Biochemist: The starting design is an 87-residue minibinder against a bacterial DUF1330 domain-containing protein.

The target sequence, possibly one domain of that protein, is: MHQTKYYAVAEIDIVDAGWIPDYVREVTRLVEQHGGRYLARTADIEKVEGERSAPGIFLIIEWPSRDAAMTFYESDAYRPYRESRWQGARSEFALVAGEDAGKAARMG

The binder starts as: LEELIERLEERFRGKDFIPWMILANLKKIVRKGEASEEDLRKARIYQEAAELLPPKDEELRFFKRIVRRAYERIRELAEEARRRRGR

Predicted starting complex, target first:
């Protein structure tokens, strides 16, 4: 049985800048140490439709499992960086299963 | 100004995430040719972020100057919008 990959999807708008240099450096290390892989970490975001403004920064991090992602997210090592991000940014952060629950062949 | 931002953007993209991210977001506002109060608030944050970067070389010192110019332009645009509304 293949283990389902999970994807952390985050939209970030900064509120202040003081946390960012240490966060980028140290959190990249922590993510990779826990098995995550950055697929996107970018400001090149084009709003194609919708009423919400595009975020300033968009991330997609691939995880080998839900447990790997949550172990990172809840880890003592990440906690001070998580808290700095909470204070210094407005963010939406979701963990999405890497599945196609809407397979068209079963609808036909 | 937009052209200078674009040329700097190209130099940092793929090399230094933070300066690139700042330029990319400021460029979006400058390119519009108008600025809301929210745009001005964001531009101030990006200008402050740029000021926190150590001026390690001439490229980063130039970057900081261009960011200040972008912020000043956005402030002008926001002030113009206020005058039209406050009349």
């Amino acid at each position: 049985m293949h283990q389902t990959k999970y994807y952390a999807v985050a939209e970030i708008d900064i509120v202040d800048a003081g946390w960012i240099p240490d966060y980028v450096r140290e959190v990249t290390r922590l993510v990779e140490q826990h098995g995550g892989r950055y697929l996107a970490r970018t400001a090149d975001i084009e709003k194609v439709e919708g009423e919400r403004s595009a975020p300033g920064i968009f991330l997609i991090i691939e995880w080998p499992s839900r447990d790997a992602a949550m172990t990172f997210y809840e880890s003592d090592a990440y906690r001070p960086y998580r808290e700095s991000r909470w204070q210094g940014a407005r963010s939406e952060f979701a963990l999405v299963a890497g599945e196609d629950a809407g397979k068209a062949a079963r609808m036909g | 100004l937009e052209e200078l931002i674009e040329r700097l953007e190209e130099r940092f993209r793929g090399k230094d995430f933070i300066p690139w991210m700042i330029l990319a977001n400021l460029k979006k506002i400058v390119r519009k040719g108008e600025a809301s109060e929210e745009d001005l608030r964001k531009a101030r944050i990006y200008q402050e972020a740029a000021e926190l970067l150590p001026p390690k070389d001439e490229e980063l010192r130039f970057f900081k100057r261009i960011v200040r110019r972008a912020y000043e332009r956005i402030r002008e645009l926001a002030e113009e919008a206020r005058r039209r509304r406050g009349r």

How does it sit on the target?

Structural biologist: All the structures and binding changes here are computed predictions, not measurements. On the binder's second helix, F17 rests against target R41 and T42, I18 against I20 and P21, W20 against T42, A43 and D44, and M21 against A43 and I57. Binder N25 and K28 hydrogen bond to the target backbone at G56 and A43, respectively.

On the third helix, binder I45 covers target I14 and V15, Y46 meets I14, and L52 meets A17. Binder R13, in a loop, forms a salt bridge with target D44.

Biochemist: What happens with A to G at position 24 and N to M at position 25?

Structural biologist: Computed binding goes down sharply. Binder A24 only grazes target A43, while N25 bonds to G56, and the candidate has no reliable placement. Methionine cannot make that hydrogen bond and glycine tends to loosen helices, so either could be responsible.

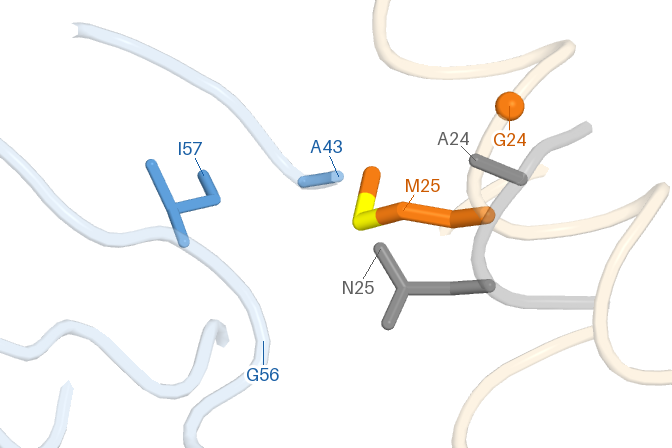
Binder changes A to G at position 24 and N to M at position 25, with old side chains gray, new ones orange, and target A43, G56 and I57 blue. In every panel, a dashed line is a polar contact in that particular model; the text follows the consensus of the predictions, so the two can differ.

Biochemist: And N to E at position 25 with I to F at position 45?

Structural biologist: Predicted affinity is far lower, and no convincing complex emerges. Glutamate cannot donate a hydrogen bond to the target backbone as asparagine can, and a rigid ring may fit poorly where isoleucine covers target I14 and V15. The two effects cannot be separated.

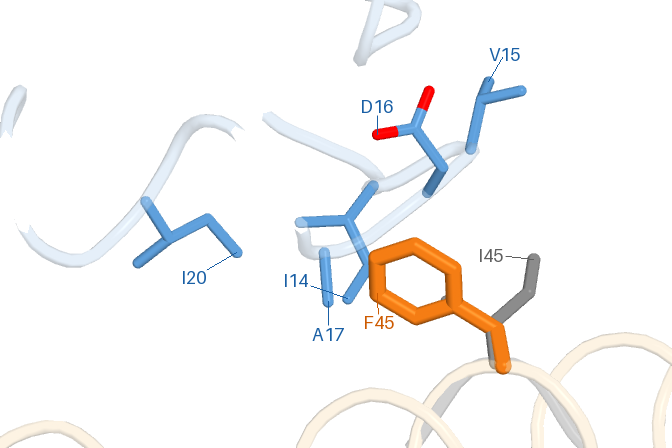
I to F at binder position 45, overlaid on the earlier design's pose, with target I14, V15, D16, A17 and I20.

Biochemist: What about F to L at position 17 and A to M at position 49?

Structural biologist: The pair is predicted to impair binding severely. Binder L17 keeps target R41 but loses T42. On the third helix, M49 reaches target I14, A17 and I20, where alanine only brushes A17, while binder Y46 loses I14. Touching more of the target need not mean fitting it better.

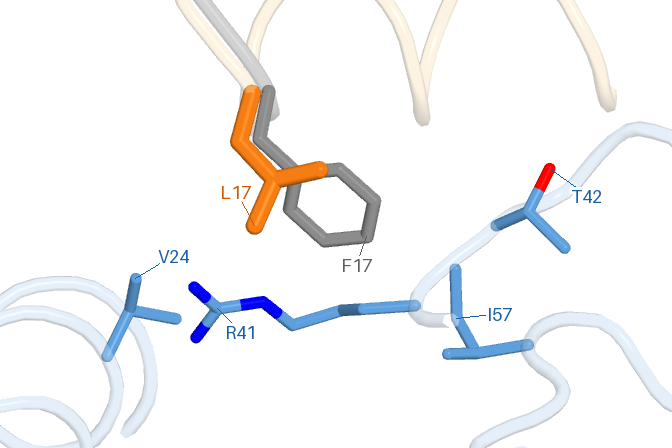
F to L at binder position 17, with target V24, R41, T42 and I57.

Biochemist: How does N to I at position 25 fare alone?

Structural biologist: It underperforms in silico. Isoleucine lies against target A43 and gives up the hydrogen bond to G56. Binder M21 shifts from target A43 to I14, and F17 gains target V24. The added nonpolar contact apparently does not repay the lost bond.

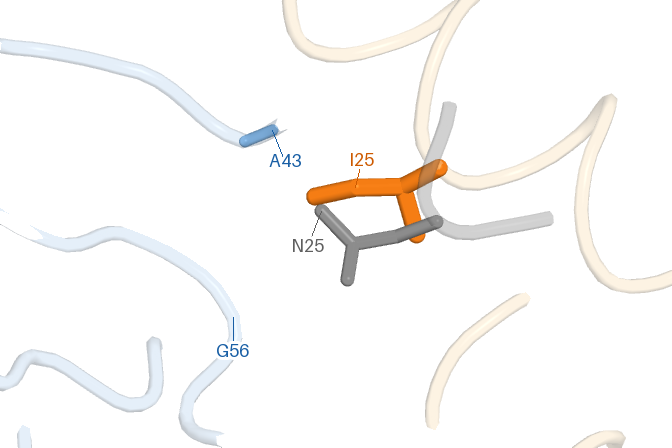
N to I at binder position 25, with target A43 and G56.

Biochemist: What do F to V at position 17 and A to L at position 24 do?

Structural biologist: They are predicted to diminish binding greatly, leaving no trustworthy arrangement to inspect. Valine may be too short to replace the ring against target R41 and T42, or leucine may crowd the space beside target A43.

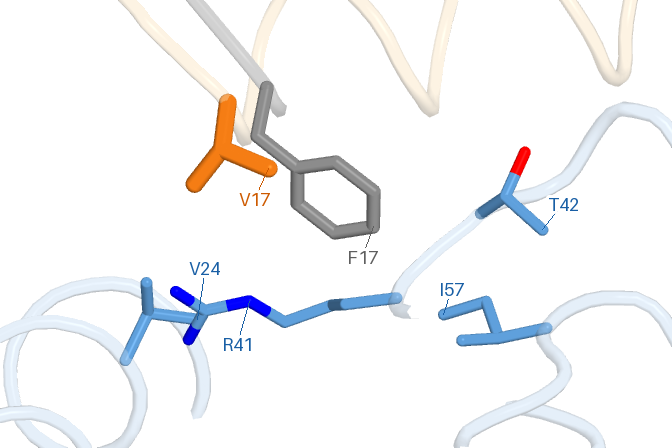
F to V at binder position 17, with target V24, R41, T42 and I57.

Biochemist: And S to T at position 36?

Structural biologist: Predicted affinity is essentially unchanged. Neither side chain makes lasting contact with the target from this binder loop, so the extra methyl group probably has little to act on. The starting design remains the parent sequence.

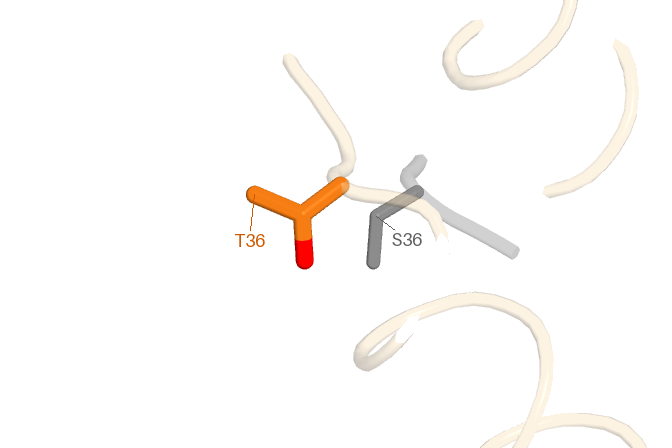
S to T at binder position 36, with no target residue near enough to draw.

Biochemist: What comes of I to N at position 18 with M to Y at position 21?

Structural biologist: This candidate underperforms badly in silico, and its position on the target is uncertain. Asparagine would bring a polar amide to nonpolar target I20 and P21. Tyrosine would put a bulky ring where flexible methionine fits against target A43 and I57. Either mismatch is plausible.

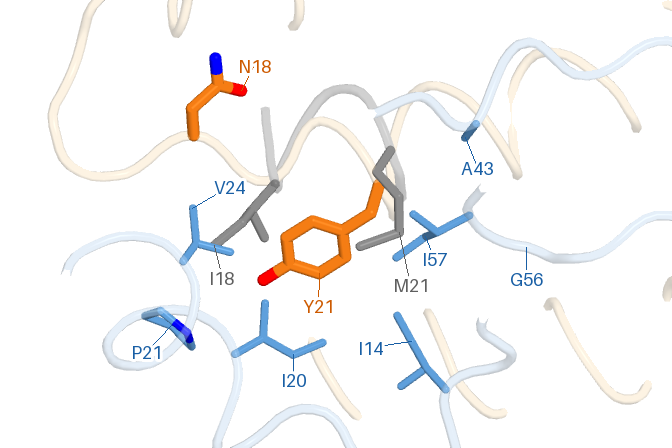
I to N at binder position 18 and M to Y at position 21, with target I14, I20, P21, V24, A43, G56 and I57.

Biochemist: How about F to Y at position 17 and I to Q at position 45?

Structural biologist: Computed binding goes down steeply, with no dependable bound structure. Both changes add polar groups at packing sites, a hydroxyl near target R41 and T42 and an amide near target I14 and V15. Burying either without a partner could be costly.

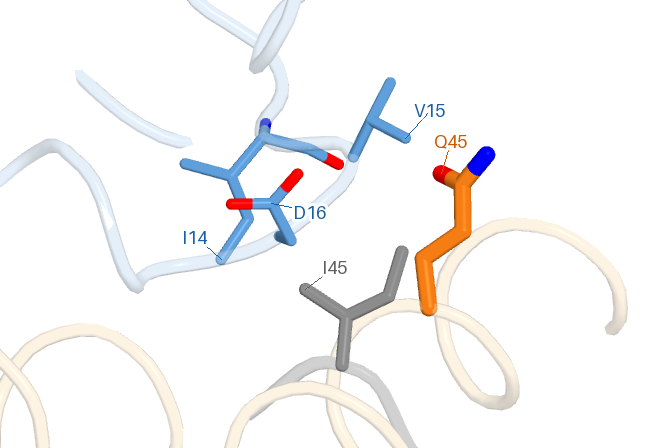
I to Q at binder position 45, with target I14, V15 and D16.

Biochemist: And I to L at position 18?

Structural biologist: That change is predicted to improve binding. Leucine keeps target I20 and P21 and adds A17. Binder F17 also gains target I57, and K28 gains a hydrogen bond to the backbone of target I45. Moving the side chain's branch outward may seat the helix better while preserving its hydrophobic character. This candidate becomes the parent sequence.

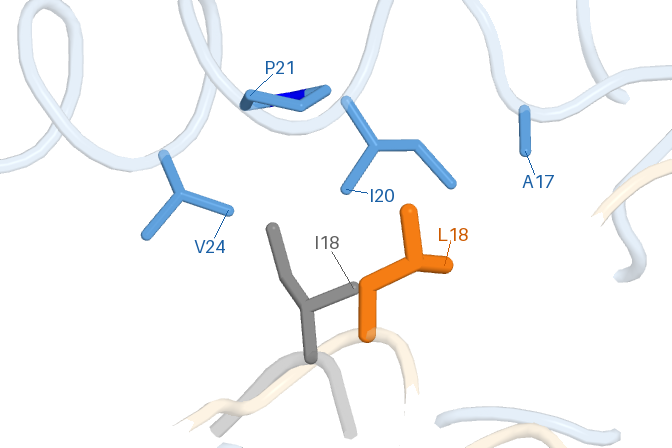
I to L at binder position 18, with target A17, I20, P21 and V24.

Biochemist: What about E to D at position 48 with A to L at position 49?

Structural biologist: Predicted affinity is higher, and both changes carry forward. Binder D48 skims target A17, where glutamate has no stable contact. L49 spreads across target A17, I20 and P21, a nonpolar patch that alanine hardly reaches. Binder F17 and K28 lose their newly gained contacts, and Y46 eases off target I14. Covering the patch is the likelier benefit, though neither change is isolated.

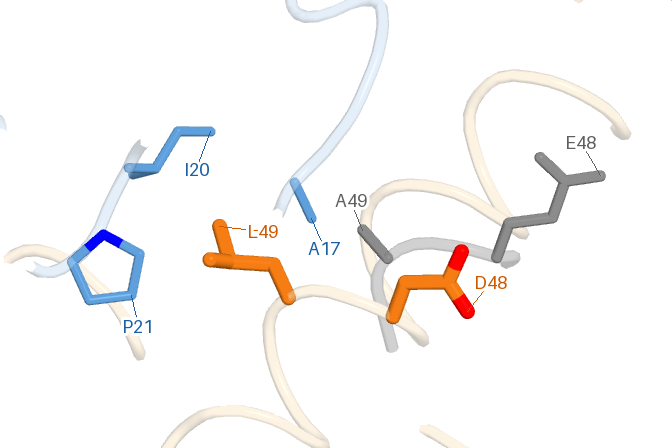
E to D at binder position 48 and A to L at position 49, with target A17, I20 and P21.

Biochemist: How do F to D at position 17 and L to Q at position 18 fare?

Structural biologist: They are predicted to impair binding heavily. In the parent sequence, binder F17 leans on target R41 and L18 on target I20, whereas the candidate finds no clear seat. Making both neighbours polar probably removes much of the helix's hydrophobic grip.

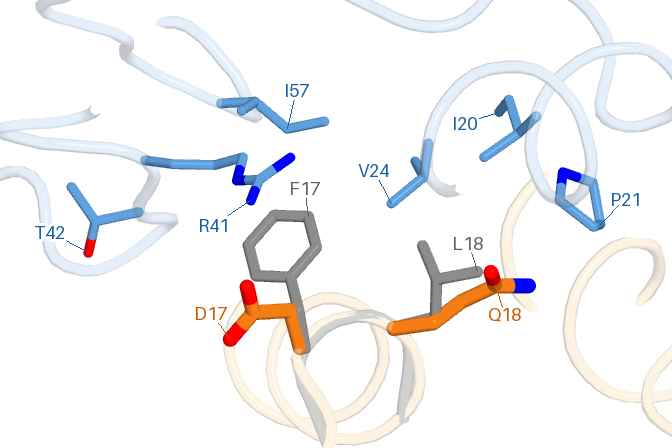
F to D at binder position 17 and L to Q at position 18, overlaid on the earlier design's pose, with target I20, P21, V24, R41, T42 and I57.

Biochemist: And W to D at position 20 with D to I at position 48?

Structural biologist: Predicted affinity is much lower. Binder I48 settles against target A17, but D20 loses tryptophan's contacts with target T42, A43 and D44. Binder R13 also loses its packing and salt bridge with D44. A new negative charge nearby may disrupt that pairing, although I48 could contribute to the result.

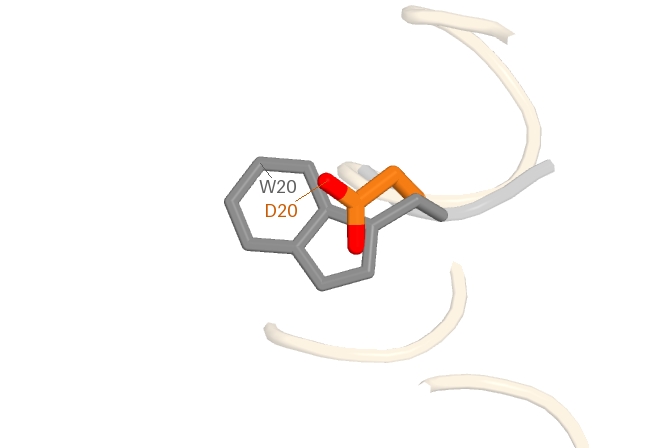
W to D at binder position 20, with the old binder overlaid on the new pose and no target residue near enough to draw.

Biochemist: What happens with R to Y at position 41 and Y to V at position 46?

Structural biologist: The candidate underperforms by a wide margin in silico. Replacing binder R41 removes a positive charge near target R90, and the tyrosine hydrogen bonds to the backbone of target V15. However, V46 loses the light touch on target I14 and G56, and binder N25 loses both its bond and its packing at G56. Those losses may outweigh the electrostatic relief.

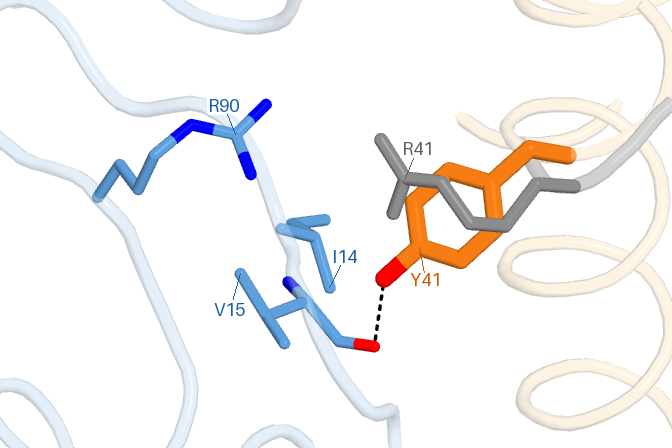
R to Y at binder position 41, with target I14, V15 and R90.

Biochemist: What does L to M at position 49 do?

Structural biologist: Computed binding goes down a long way. Methionine keeps target A17 and I20 but trades P21 for I14. Compact, branched leucine seems to match this patch better than a longer, more flexible chain.

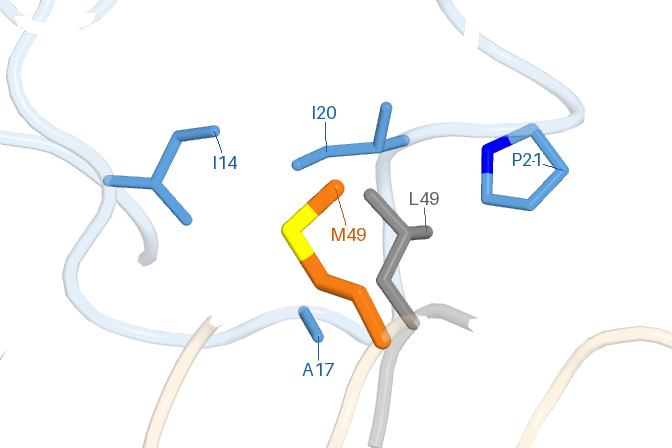
L to M at binder position 49, with target I14, A17, I20 and P21.

Biochemist: And F to I at position 17 with A to G at position 24?

Structural biologist: Together they are predicted to diminish binding sharply. Binder I17 still meets target R41, while G24 loses the faint contact with A43. Binder L18 gains target V24 and Y46 regains I14, but R13, W20 and N25 stop packing against target D44, A43 and G56, respectively. This suggests a shifted helix, which either change might cause.

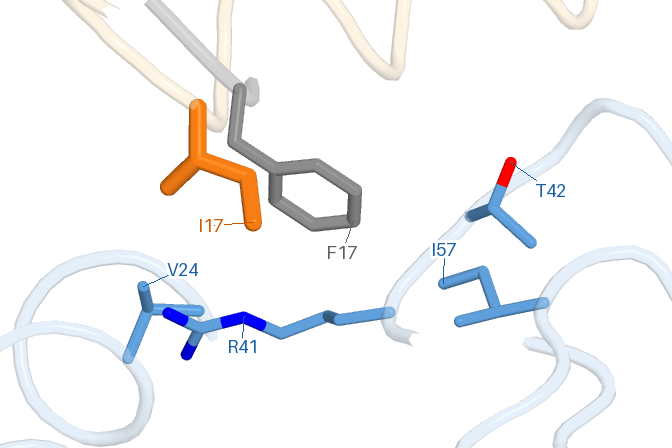
F to I at binder position 17, with target V24, R41, T42 and I57.

Biochemist: How about W to N at position 20 and L to M at position 60?

Structural biologist: This candidate outperforms the parent sequence in silico and replaces it. Binder N20 gives up tryptophan's contacts with target T42, A43 and D44, and position 60, on the fourth helix, has no persistent target contact before or after. Binder F17 gains target T42 and I57, while R13 loses packing on D44 but keeps the salt bridge. Removing the large ring may let F17 settle closer, but the contacts do not establish which change helps.

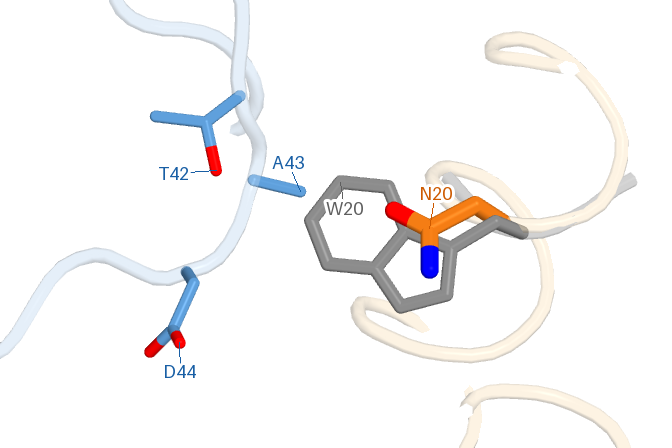
W to N at binder position 20, with target T42, A43 and D44.

Biochemist: And F to A at position 17?

Structural biologist: Predicted affinity is far lower, and the binder has no well-defined placement. A methyl group cannot span target R41, T42 and I57 as the ring does. As a lone change, this points directly to F17 as an anchor.

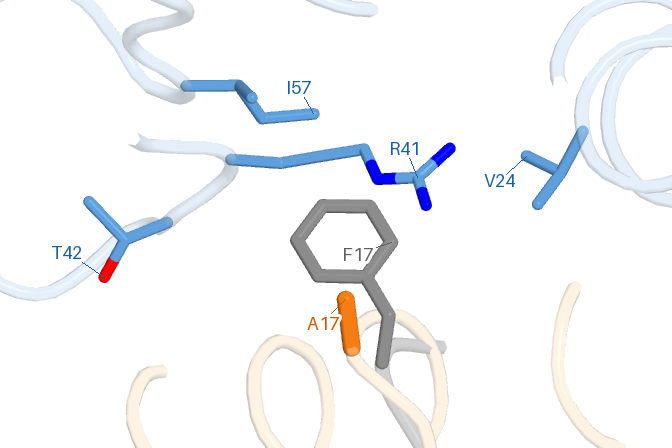
F to A at binder position 17, with target V24, R41, T42 and I57.

Biochemist: Which design comes out best overall?

Structural biologist: The one combining I to L at position 18, W to N at position 20, E to D at position 48, A to L at position 49 and L to M at position 60. Its predicted affinity is far higher than the starting design's, and its interface is modelled with confidence.

Its sequence is: LEELIERLEERFRGKDFLPNMILANLKKIVRKGEASEEDLRKARIYQDLAELLPPKDEEMRFFKRIVRRAYERIRELAEEARRRRGR

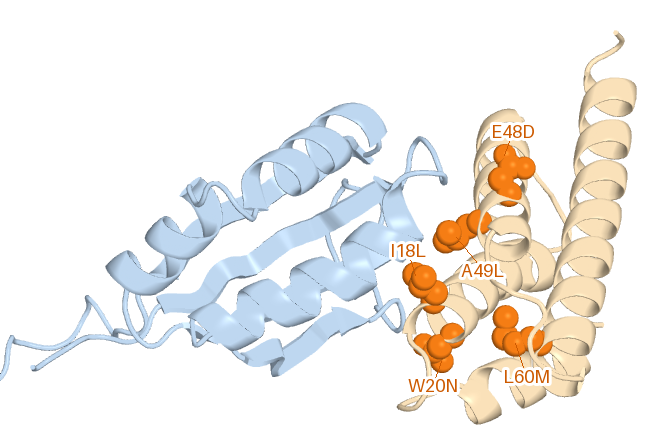
The whole final complex, with the target pale blue, the binder pale orange, and side chains that differ from the start as orange spheres.

Biochemist: So what does this target want from a binder?

Structural biologist: The predictions favor closely fitted hydrophobic side chains on two helices. That means phenylalanine at binder position 17 against target R41, T42 and I57, and leucines at 18 and 49 over the patch formed by target A17, I20, P21 and V24. Binder M21, I45 and L52 complete this nonpolar face, though none is changed alone.

They also favor keeping the polar links from binder N25 to the backbone of target G56, from K28 to the backbone of target A43, and from R13 to target D44, with the clearest evidence for N25. Binder position 20 needs no large ring, and neutral asparagine serves there.

They argue against shrinking binder F17, or placing methionine at 49 or isoleucine at 25. Less certainly, because the changes come in pairs, they disfavor polar replacements at 17, 18, 21 and 45, aspartate at 20, and glycine or leucine in place of the small alanine at 24.